A designed minibinder against ribosomal protein uL10

The starting design is a helical minibinder of 67 residues that the modelling cannot place reliably on its target, the large ribosomal subunit protein uL10 of Francisella tularensis subsp. tularensis. All structures here are computed, and each effect on binding is a prediction from the modelled interface, not a measurement.

Target sequence: MALRIEDKKAIVAEVAEQVSSALSAAVADYRGLTVNEMTSLRKQARESGVYLRVVRNNLARLAIKGTEFECLADALKGPLVLALSKDEPGAAAKLFKNFQKDHNAFEVKNLAMSGELFGPEKLDDFAKLPTREEALATLLNVMQAPVTKFVRTLNEIPSQAVRVFAAVGDSK

Starting design: SLEERIVAGLRRFIEIVEEMKAKGEGDSPEARRNFNTMGNIAKMAVREIDSEEAKELYREYMRLIAQ

Each variant is made from, and compared with, the best design so far, called the reference. Mutations always refer to the binder.

1. M44Q, in helix 2, is predicted to be deleterious. It exchanges a flexible, hydrophobic methionine for a polar amide of similar length. Neither the starting design nor the variant has a dependable position on the target, so no contact can account for the result. The starting design remains the reference.

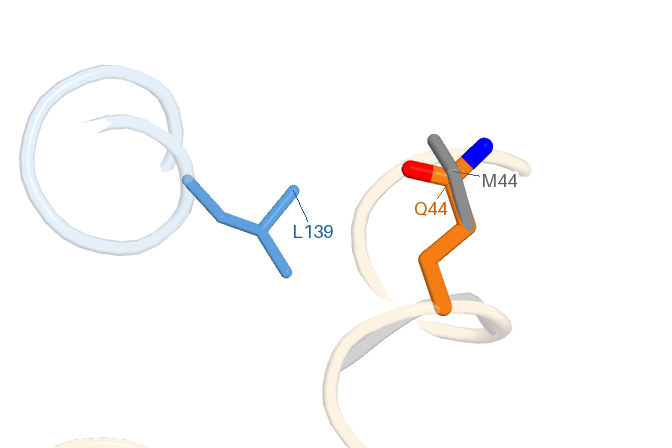
M44Q near target Leu139, with the earlier binder laid onto the variant's pose; in all close-ups the old side chain is gray, the new one orange and the target's residues blue. These views use one predicted model apiece and draw its polar contacts as dashes; the text goes by what most predictions agree on, which may be fewer bonds.

2. M38Y/R47I reduces predicted binding. Both mutations lie in helix 2, where one introduces an aromatic ring and the other replaces a positive charge with a branched hydrocarbon. The binder's placement stays uncertain, and the two effects cannot be separated. Neither mutation is kept.

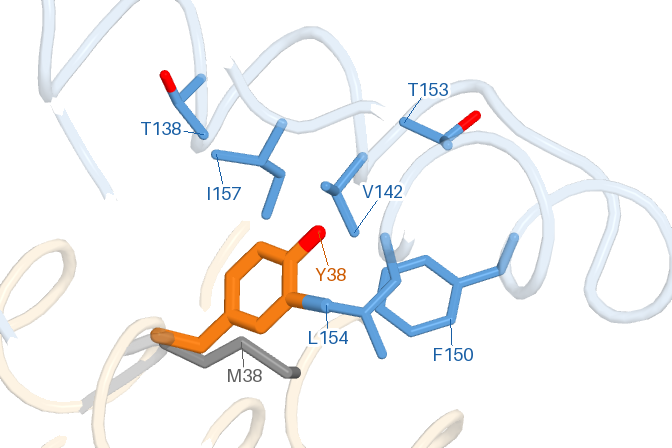
M38Y with target Thr138, Val142, Phe150 and Leu154, the earlier binder laid onto the variant's pose.

3. F13W, in helix 1, is predicted to be harmful. The position stays aromatic, but the indole is larger than the phenyl ring and carries a hydrogen-bond donor. No well-defined complex emerges to explain the decline, and the binder retains Phe13.

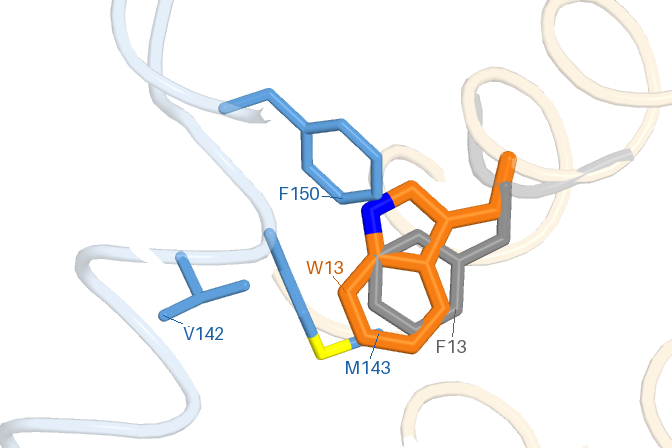
F13W with target Val142, Met143 and Phe150, the earlier binder laid onto the variant's pose.

4. With I16M/I41V, predicted binding is reduced. Binder Ile16 in helix 1 becomes unbranched and more flexible, while Ile41 in helix 2 loses a methyl group. Both changes preserve hydrophobic character, but the binding mode remains unresolved and offers no explanation. Both isoleucines stay.

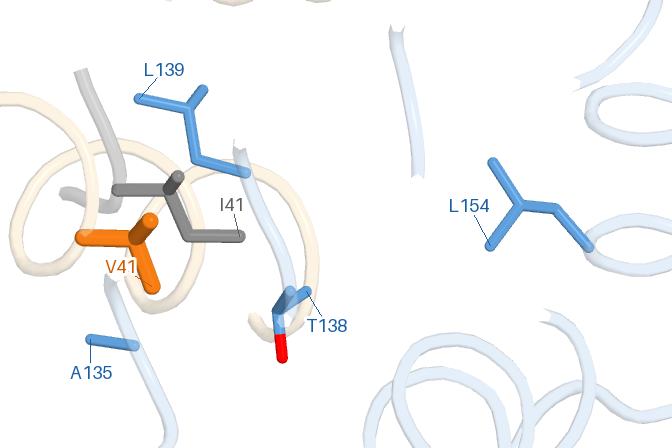
I41V with target Ala135, Thr138, Leu139 and Leu154.

5. F13Y/E19I, a pair of helix 1 mutations, is predicted to be deleterious. The first adds a hydroxyl to the aromatic ring, and the second replaces an acidic side chain with a hydrophobic one. The binder again lacks a reliable placement, so the cause is unknown and the reference does not change.

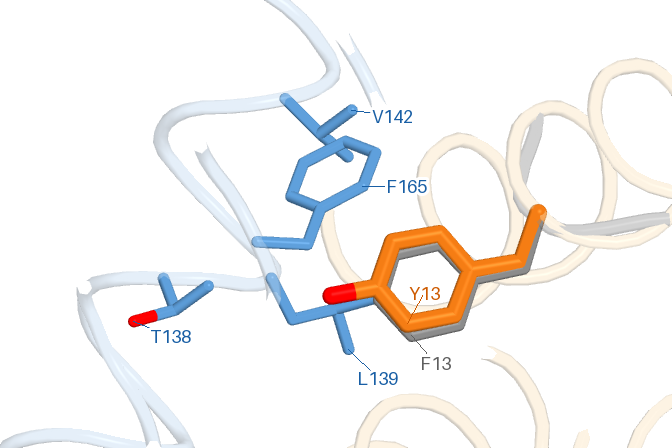
F13Y with target Thr138, Leu139, Val142 and Phe165, the earlier binder laid onto the variant's pose.

6. R33W/M44Q, both in helix 2, greatly improves predicted binding. The binder now takes up a defined position. Its Trp33 lies against target Met113, Phe118, Lys122, Asp125, Phe126 and Leu129, and its Gln44 meets target Leu23, Pro89 and Ala135. The patch around the tryptophan is largely aromatic and aliphatic, which plausibly suits a broad indole much better than a charged arginine. Since M44Q alone is unfavorable in variant 1, adding Trp33 makes the difference on that background, probably by anchoring the helix. Whether Gln44 helps once the tryptophan is present is untested. Both mutations are carried forward in the new reference.

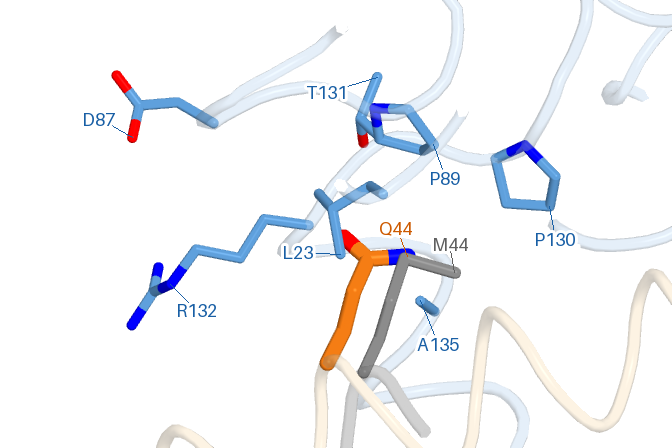
M44Q with target Leu23, Asp87, Pro89, Pro130, Arg132 and Ala135.

7. A8T/I41L is predicted to be strongly deleterious. In helix 1, binder Ala8 only grazes target Met143, and threonine makes fuller contact with it. In helix 2, leucine keeps the contacts of binder Ile41 with target Ala135 and Thr138 and also reaches Pro130. Elsewhere, binder Arg47 comes close to target Arg132. Repulsion between these positive charges may contribute, as may the lower helix propensity of threonine, but the loss cannot be assigned to either mutation. The variant is discarded despite its added contacts.

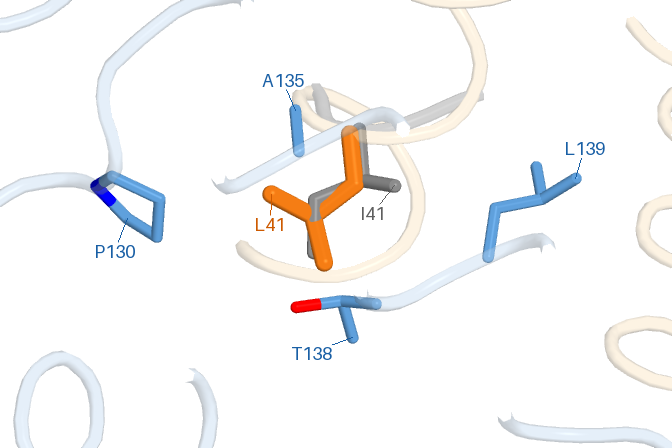
I41L with target Pro130, Ala135, Thr138 and Leu139.

8. K43Y, in helix 2, reduces predicted binding. Binder Lys43 rests against target Leu23, forms a hydrogen bond to the backbone of target Ala22 and makes a salt bridge with target Glu68. Tyrosine retains the Leu23 contact and bonds instead to the backbone of target Ser20, but the salt bridge is gone, and binder Gln44 loses touch with target Ala135. The site appears to favor a flexible, positive side chain that can serve both the backbone and the nearby acid. Lys43 is kept.

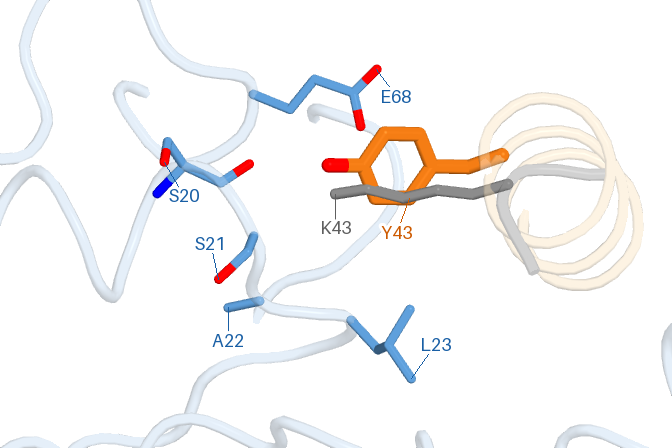
K43Y with target Ser20, Ser21, Ala22, Leu23 and Glu68.

9. Predicted binding is sharply reduced by R5V/R47I. Valine at position 5 in helix 1 still contacts target Leu140, as arginine does. In helix 2, binder Arg47 lies along target Leu23 and hydrogen-bonds to the backbone of target Lys86, whereas isoleucine loses the bond and hardly reaches Leu23. Binder Leu2 and Ile6 also lose their respective contacts with target Leu140 and Leu136, although binder Arg12 gains a hydrogen bond to the backbone of target Val142. Weaker engagement of both helices is a likely cause, with each mutation's share unknown. Neither is retained.

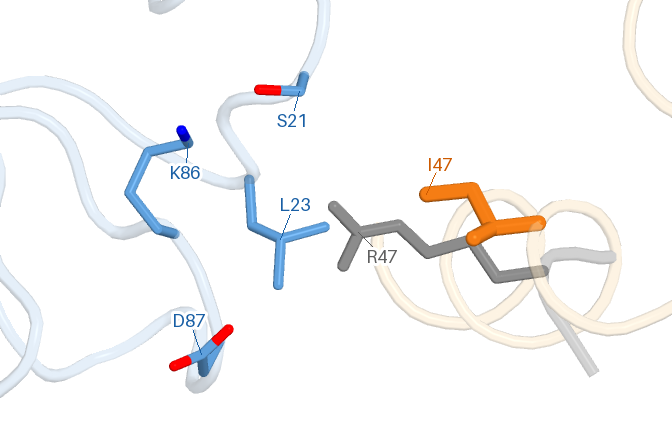
R47I with target Ser21, Leu23, Lys86 and Asp87.

10. I6F, in helix 1, is predicted to be neutral. Binder Ile6 contacts target Leu136 and Leu139, and the larger phenylalanine extends to Leu140 as well. Binder Lys43 gains a hydrogen bond to the backbone of target Ser20, while binder Gln44 loses its contact with target Ala135. This leucine-rich surface seems to accept either hydrophobic side chain without rewarding the extra bulk. The reference keeps Ile6.

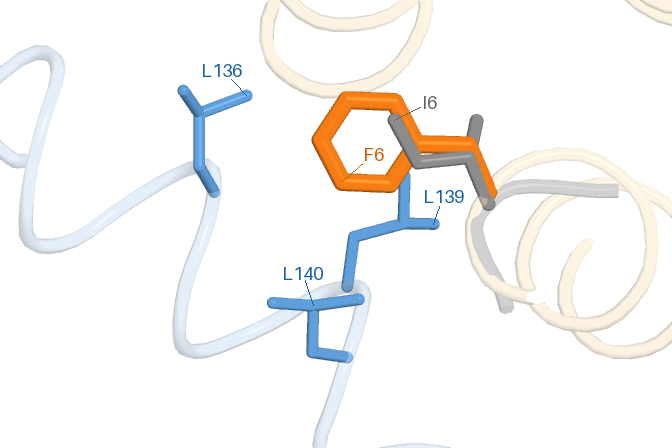
I6F with target Leu136, Leu139 and Leu140.

11. I16W, in helix 1, is predicted to be harmful. Binder Ile16 sits against target Val147 and Phe150; tryptophan keeps Val147 but trades Phe150 for Val151. Binder Met20 in turn loses its contact with target Val151, and binder Asn34 loses a hydrogen bond to target Asn155. A new contact between binder Arg5 and target Met143 apparently does not compensate. The indole may be too large here, displacing its neighbors' interactions, and it is not adopted.

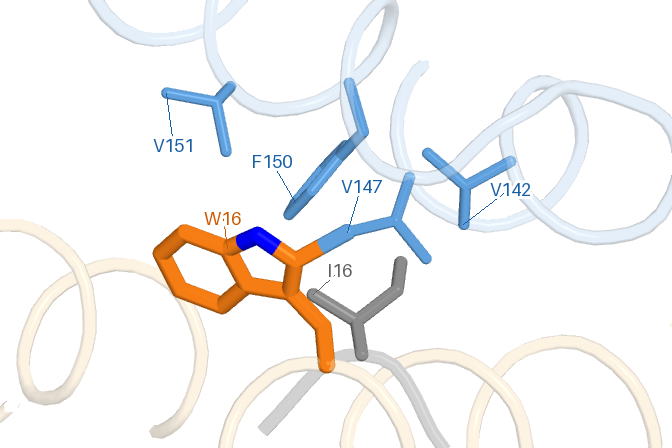
I16W with target Val142, Val147, Phe150 and Val151.

12. R12Y/I41K reduces predicted binding. In helix 1, tyrosine preserves the contact of binder Arg12 with target Val142 and its hydrogen bond to the backbone of target Ala145, while exchanging target Met143 for Val147. In helix 2, lysine meets target Ala135 and Thr138, as isoleucine does. Binder Phe13 loses target Phe150, however, and binder Ile16 and Glu19 both lose target Val147. The tyrosine may disturb the seating of helix 1, or the lysine's charge may be costly on a mostly nonpolar surface; this variant cannot distinguish the two. The reference stands.

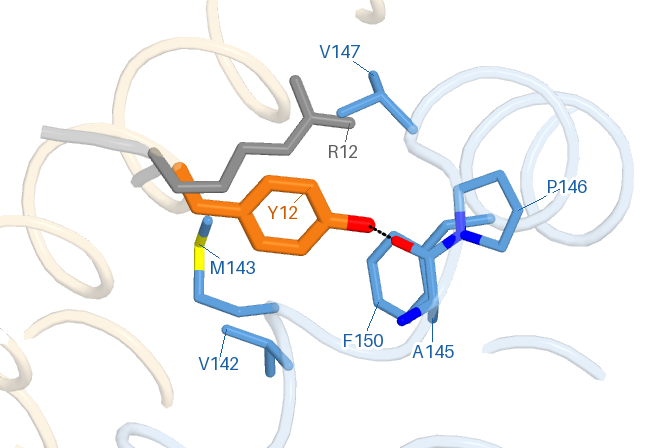
R12Y with target Val142, Met143, Ala145, Val147 and Phe150.

13. G9F/E30Y is predicted to be severely harmful. In the reference, binder Gly9 in helix 1 lies just within reach of target Leu139 and Val142, and binder Glu30 in helix 2 makes marginal contact with target Asn155. With aromatic rings at both positions, the binder can no longer be placed reliably. A glycine facing the target may allow a close approach that phenylalanine obstructs, although a contribution from E30Y cannot be excluded. Both mutations are dropped.

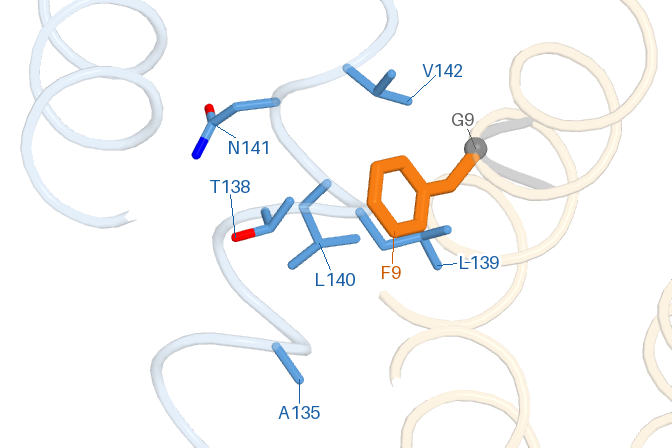
G9F with target Ala135, Thr138, Leu139 and Val142, the variant laid onto the earlier design's pose.

14. N36I, in helix 2, leaves predicted binding essentially unchanged. Binder Asn36 contacts target Met113, Ser114 and Phe118, and forms hydrogen bonds to target Glu116 and, through its own backbone, to Ser114. Isoleucine keeps those contacts and the backbone bond, but simply rests against Glu116; binder Gln44 also loses target Ala135. The side-chain hydrogen bond seems either dispensable or offset by nonpolar contact. Asn36 remains in the reference.

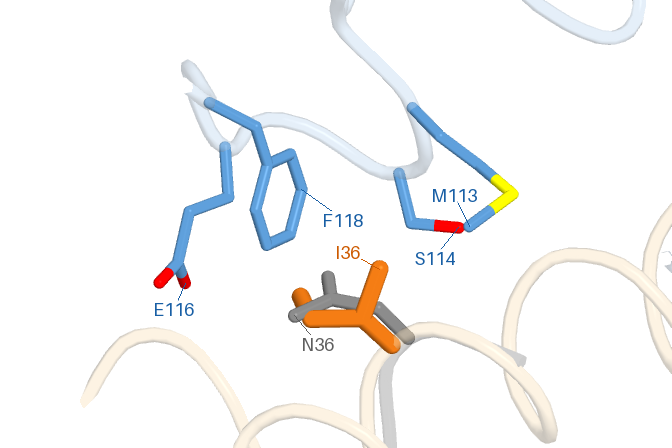
N36I with target Met113, Ser114, Glu116 and Phe118.

15. G9Y, in helix 1, greatly reduces predicted binding. Where glycine only skims target Leu139 and Val142, tyrosine presses against both and against Met143. The binder shifts, however, so that its Leu2 and Arg5 leave target Leu140 and its Ile6 leaves target Leu136. This single mutation supports the steric reading of variant 13: a ring at position 9 probably wedges the start of helix 1 away from the target. Sparse contact at a glycine therefore need not mean there is room to fill. Gly9 is retained.

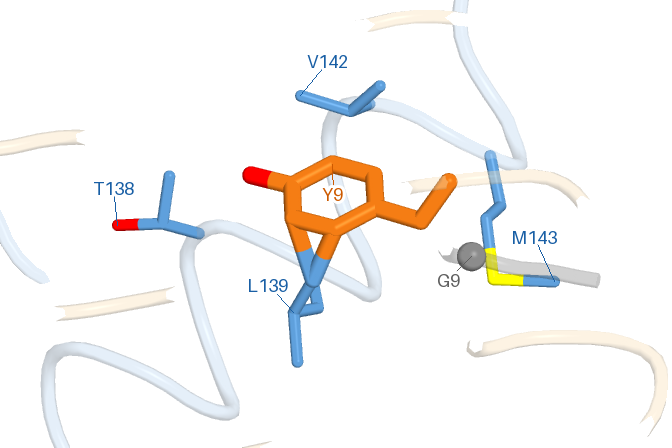
G9Y with target Thr138, Leu139, Val142 and Met143.

16. N40T, in helix 2, is predicted to be beneficial. Binder Asn40 touches target Met113, hydrogen-bonds to the backbone of target Leu23 and bonds through its own backbone to target Ser114. Threonine keeps only the Met113 contact, so the local interactions do not explain the gain. Elsewhere, binder Thr37 now meets target Leu129, binder Lys43 bonds to the backbone of target Ser20, and binder Met62 in helix 3 reaches target Glu68. The more compact side chain may let the surrounding interface settle closer. This variant becomes the reference.

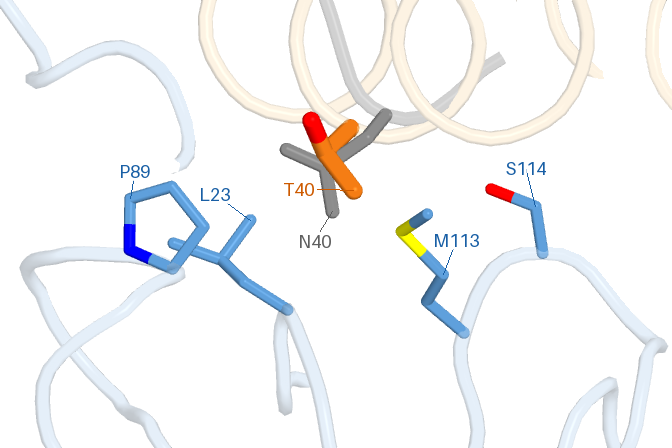
N40T with target Leu23, Pro89, Met113 and Ser114.

17. R12K, in helix 1, is predicted to be harmless, though it brings no gain. Lysine preserves the positive charge and the contacts with target Val142 and Met143, but lacks arginine's hydrogen bond to the backbone of target Ala145. That bond thus appears to contribute little. The reference keeps Arg12.

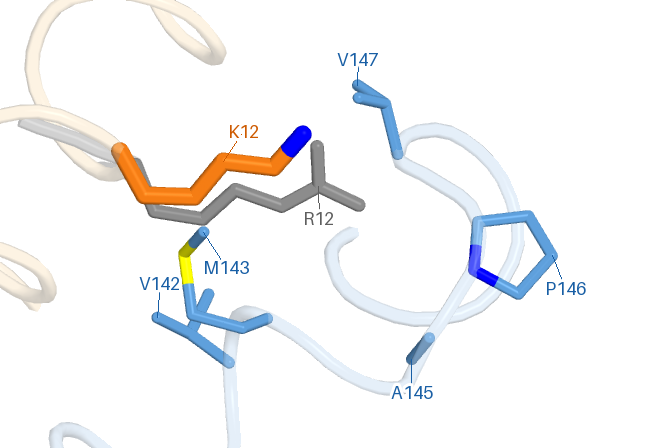
R12K with target Val142, Met143, Ala145, Pro146 and Val147.

18. With R12E, predicted binding is about unchanged. Glutamate reverses the charge at this helix 1 position and also lacks the bond to target Ala145, yet it still lies against target Val142 and Met143. Arginine, lysine and glutamate all have an aliphatic stem, which may matter more to this nonpolar surface than the group at the tip. The mutation is not carried forward.

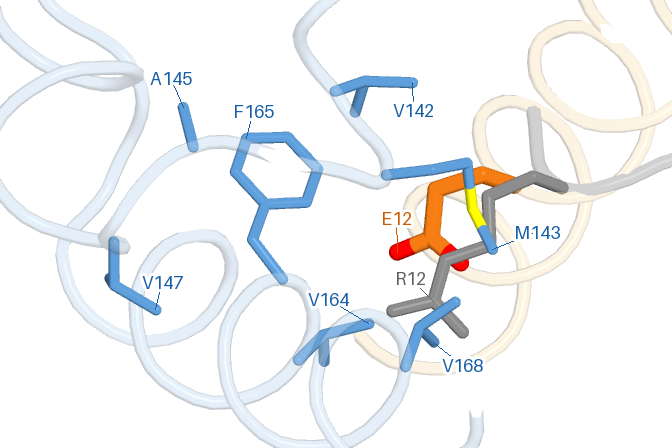
R12E with target Val142, Met143, Ala145, Val147 and Phe165.

The best design overall is variant 16, which carries R33W/N40T/M44Q. Its predicted binding is greatly improved over the starting design, and its interface is modelled with confidence.

Final design: SLEERIVAGLRRFIEIVEEMKAKGEGDSPEARWNFNTMGTIAKQAVREIDSEEAKELYREYMRLIAQ

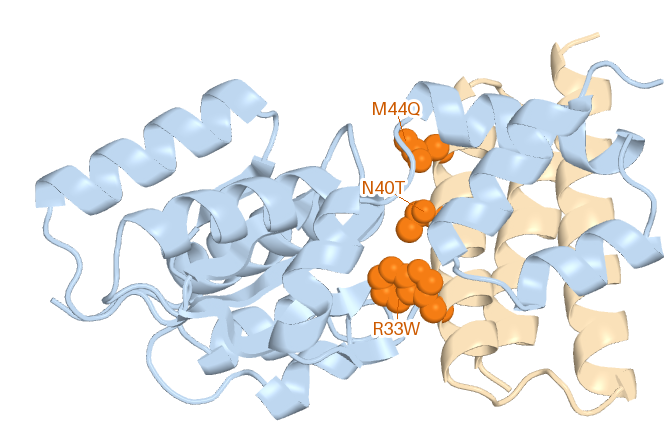
The whole final complex, with the target pale blue, the binder pale orange and the side chains that differ from the starting design as orange spheres.

The predictions favor a binder that covers two largely hydrophobic regions of uL10. The patch formed by target Met113, Phe118, Phe126 and Leu129 takes a large aromatic side chain at binder position 33, where tryptophan, tested only alongside Gln44, brings the largest gain. Nearby on the binder, position 36 accepts asparagine or isoleucine, and position 40 does better with a compact threonine than with asparagine, despite the lost hydrogen bonds.

The other region is the helical target surface from Ala135 to Leu154, met by nonpolar binder residues including Leu2, Ile6, Leu10, Phe13, Ile16, Met20, Met38 and Ile41. Here the predictions favor close fit over added bulk, with glycine at position 9 and isoleucine rather than tryptophan at 16. Position 6 tolerates phenylalanine, and position 12 takes a long side chain of either charge. Isoleucine is the safer choice at 41, although its replacements are tested only in pairs.

Around these regions, the modelled interface uses long polar side chains. Binder Lys43 pairs with target Glu68 and bonds to the target backbone, binder Arg47 also bonds to the backbone, and binder Gln44 lies against target Leu23 and Pro89. Salt bridges from binder Arg32 to target Glu116 and from binder Glu48 to target Arg132 are present but untested. The predictions argue against an aromatic ring at position 9, tryptophan at 16 and tyrosine in place of Lys43, and, less certainly because it never appears alone, against isoleucine in place of Arg47.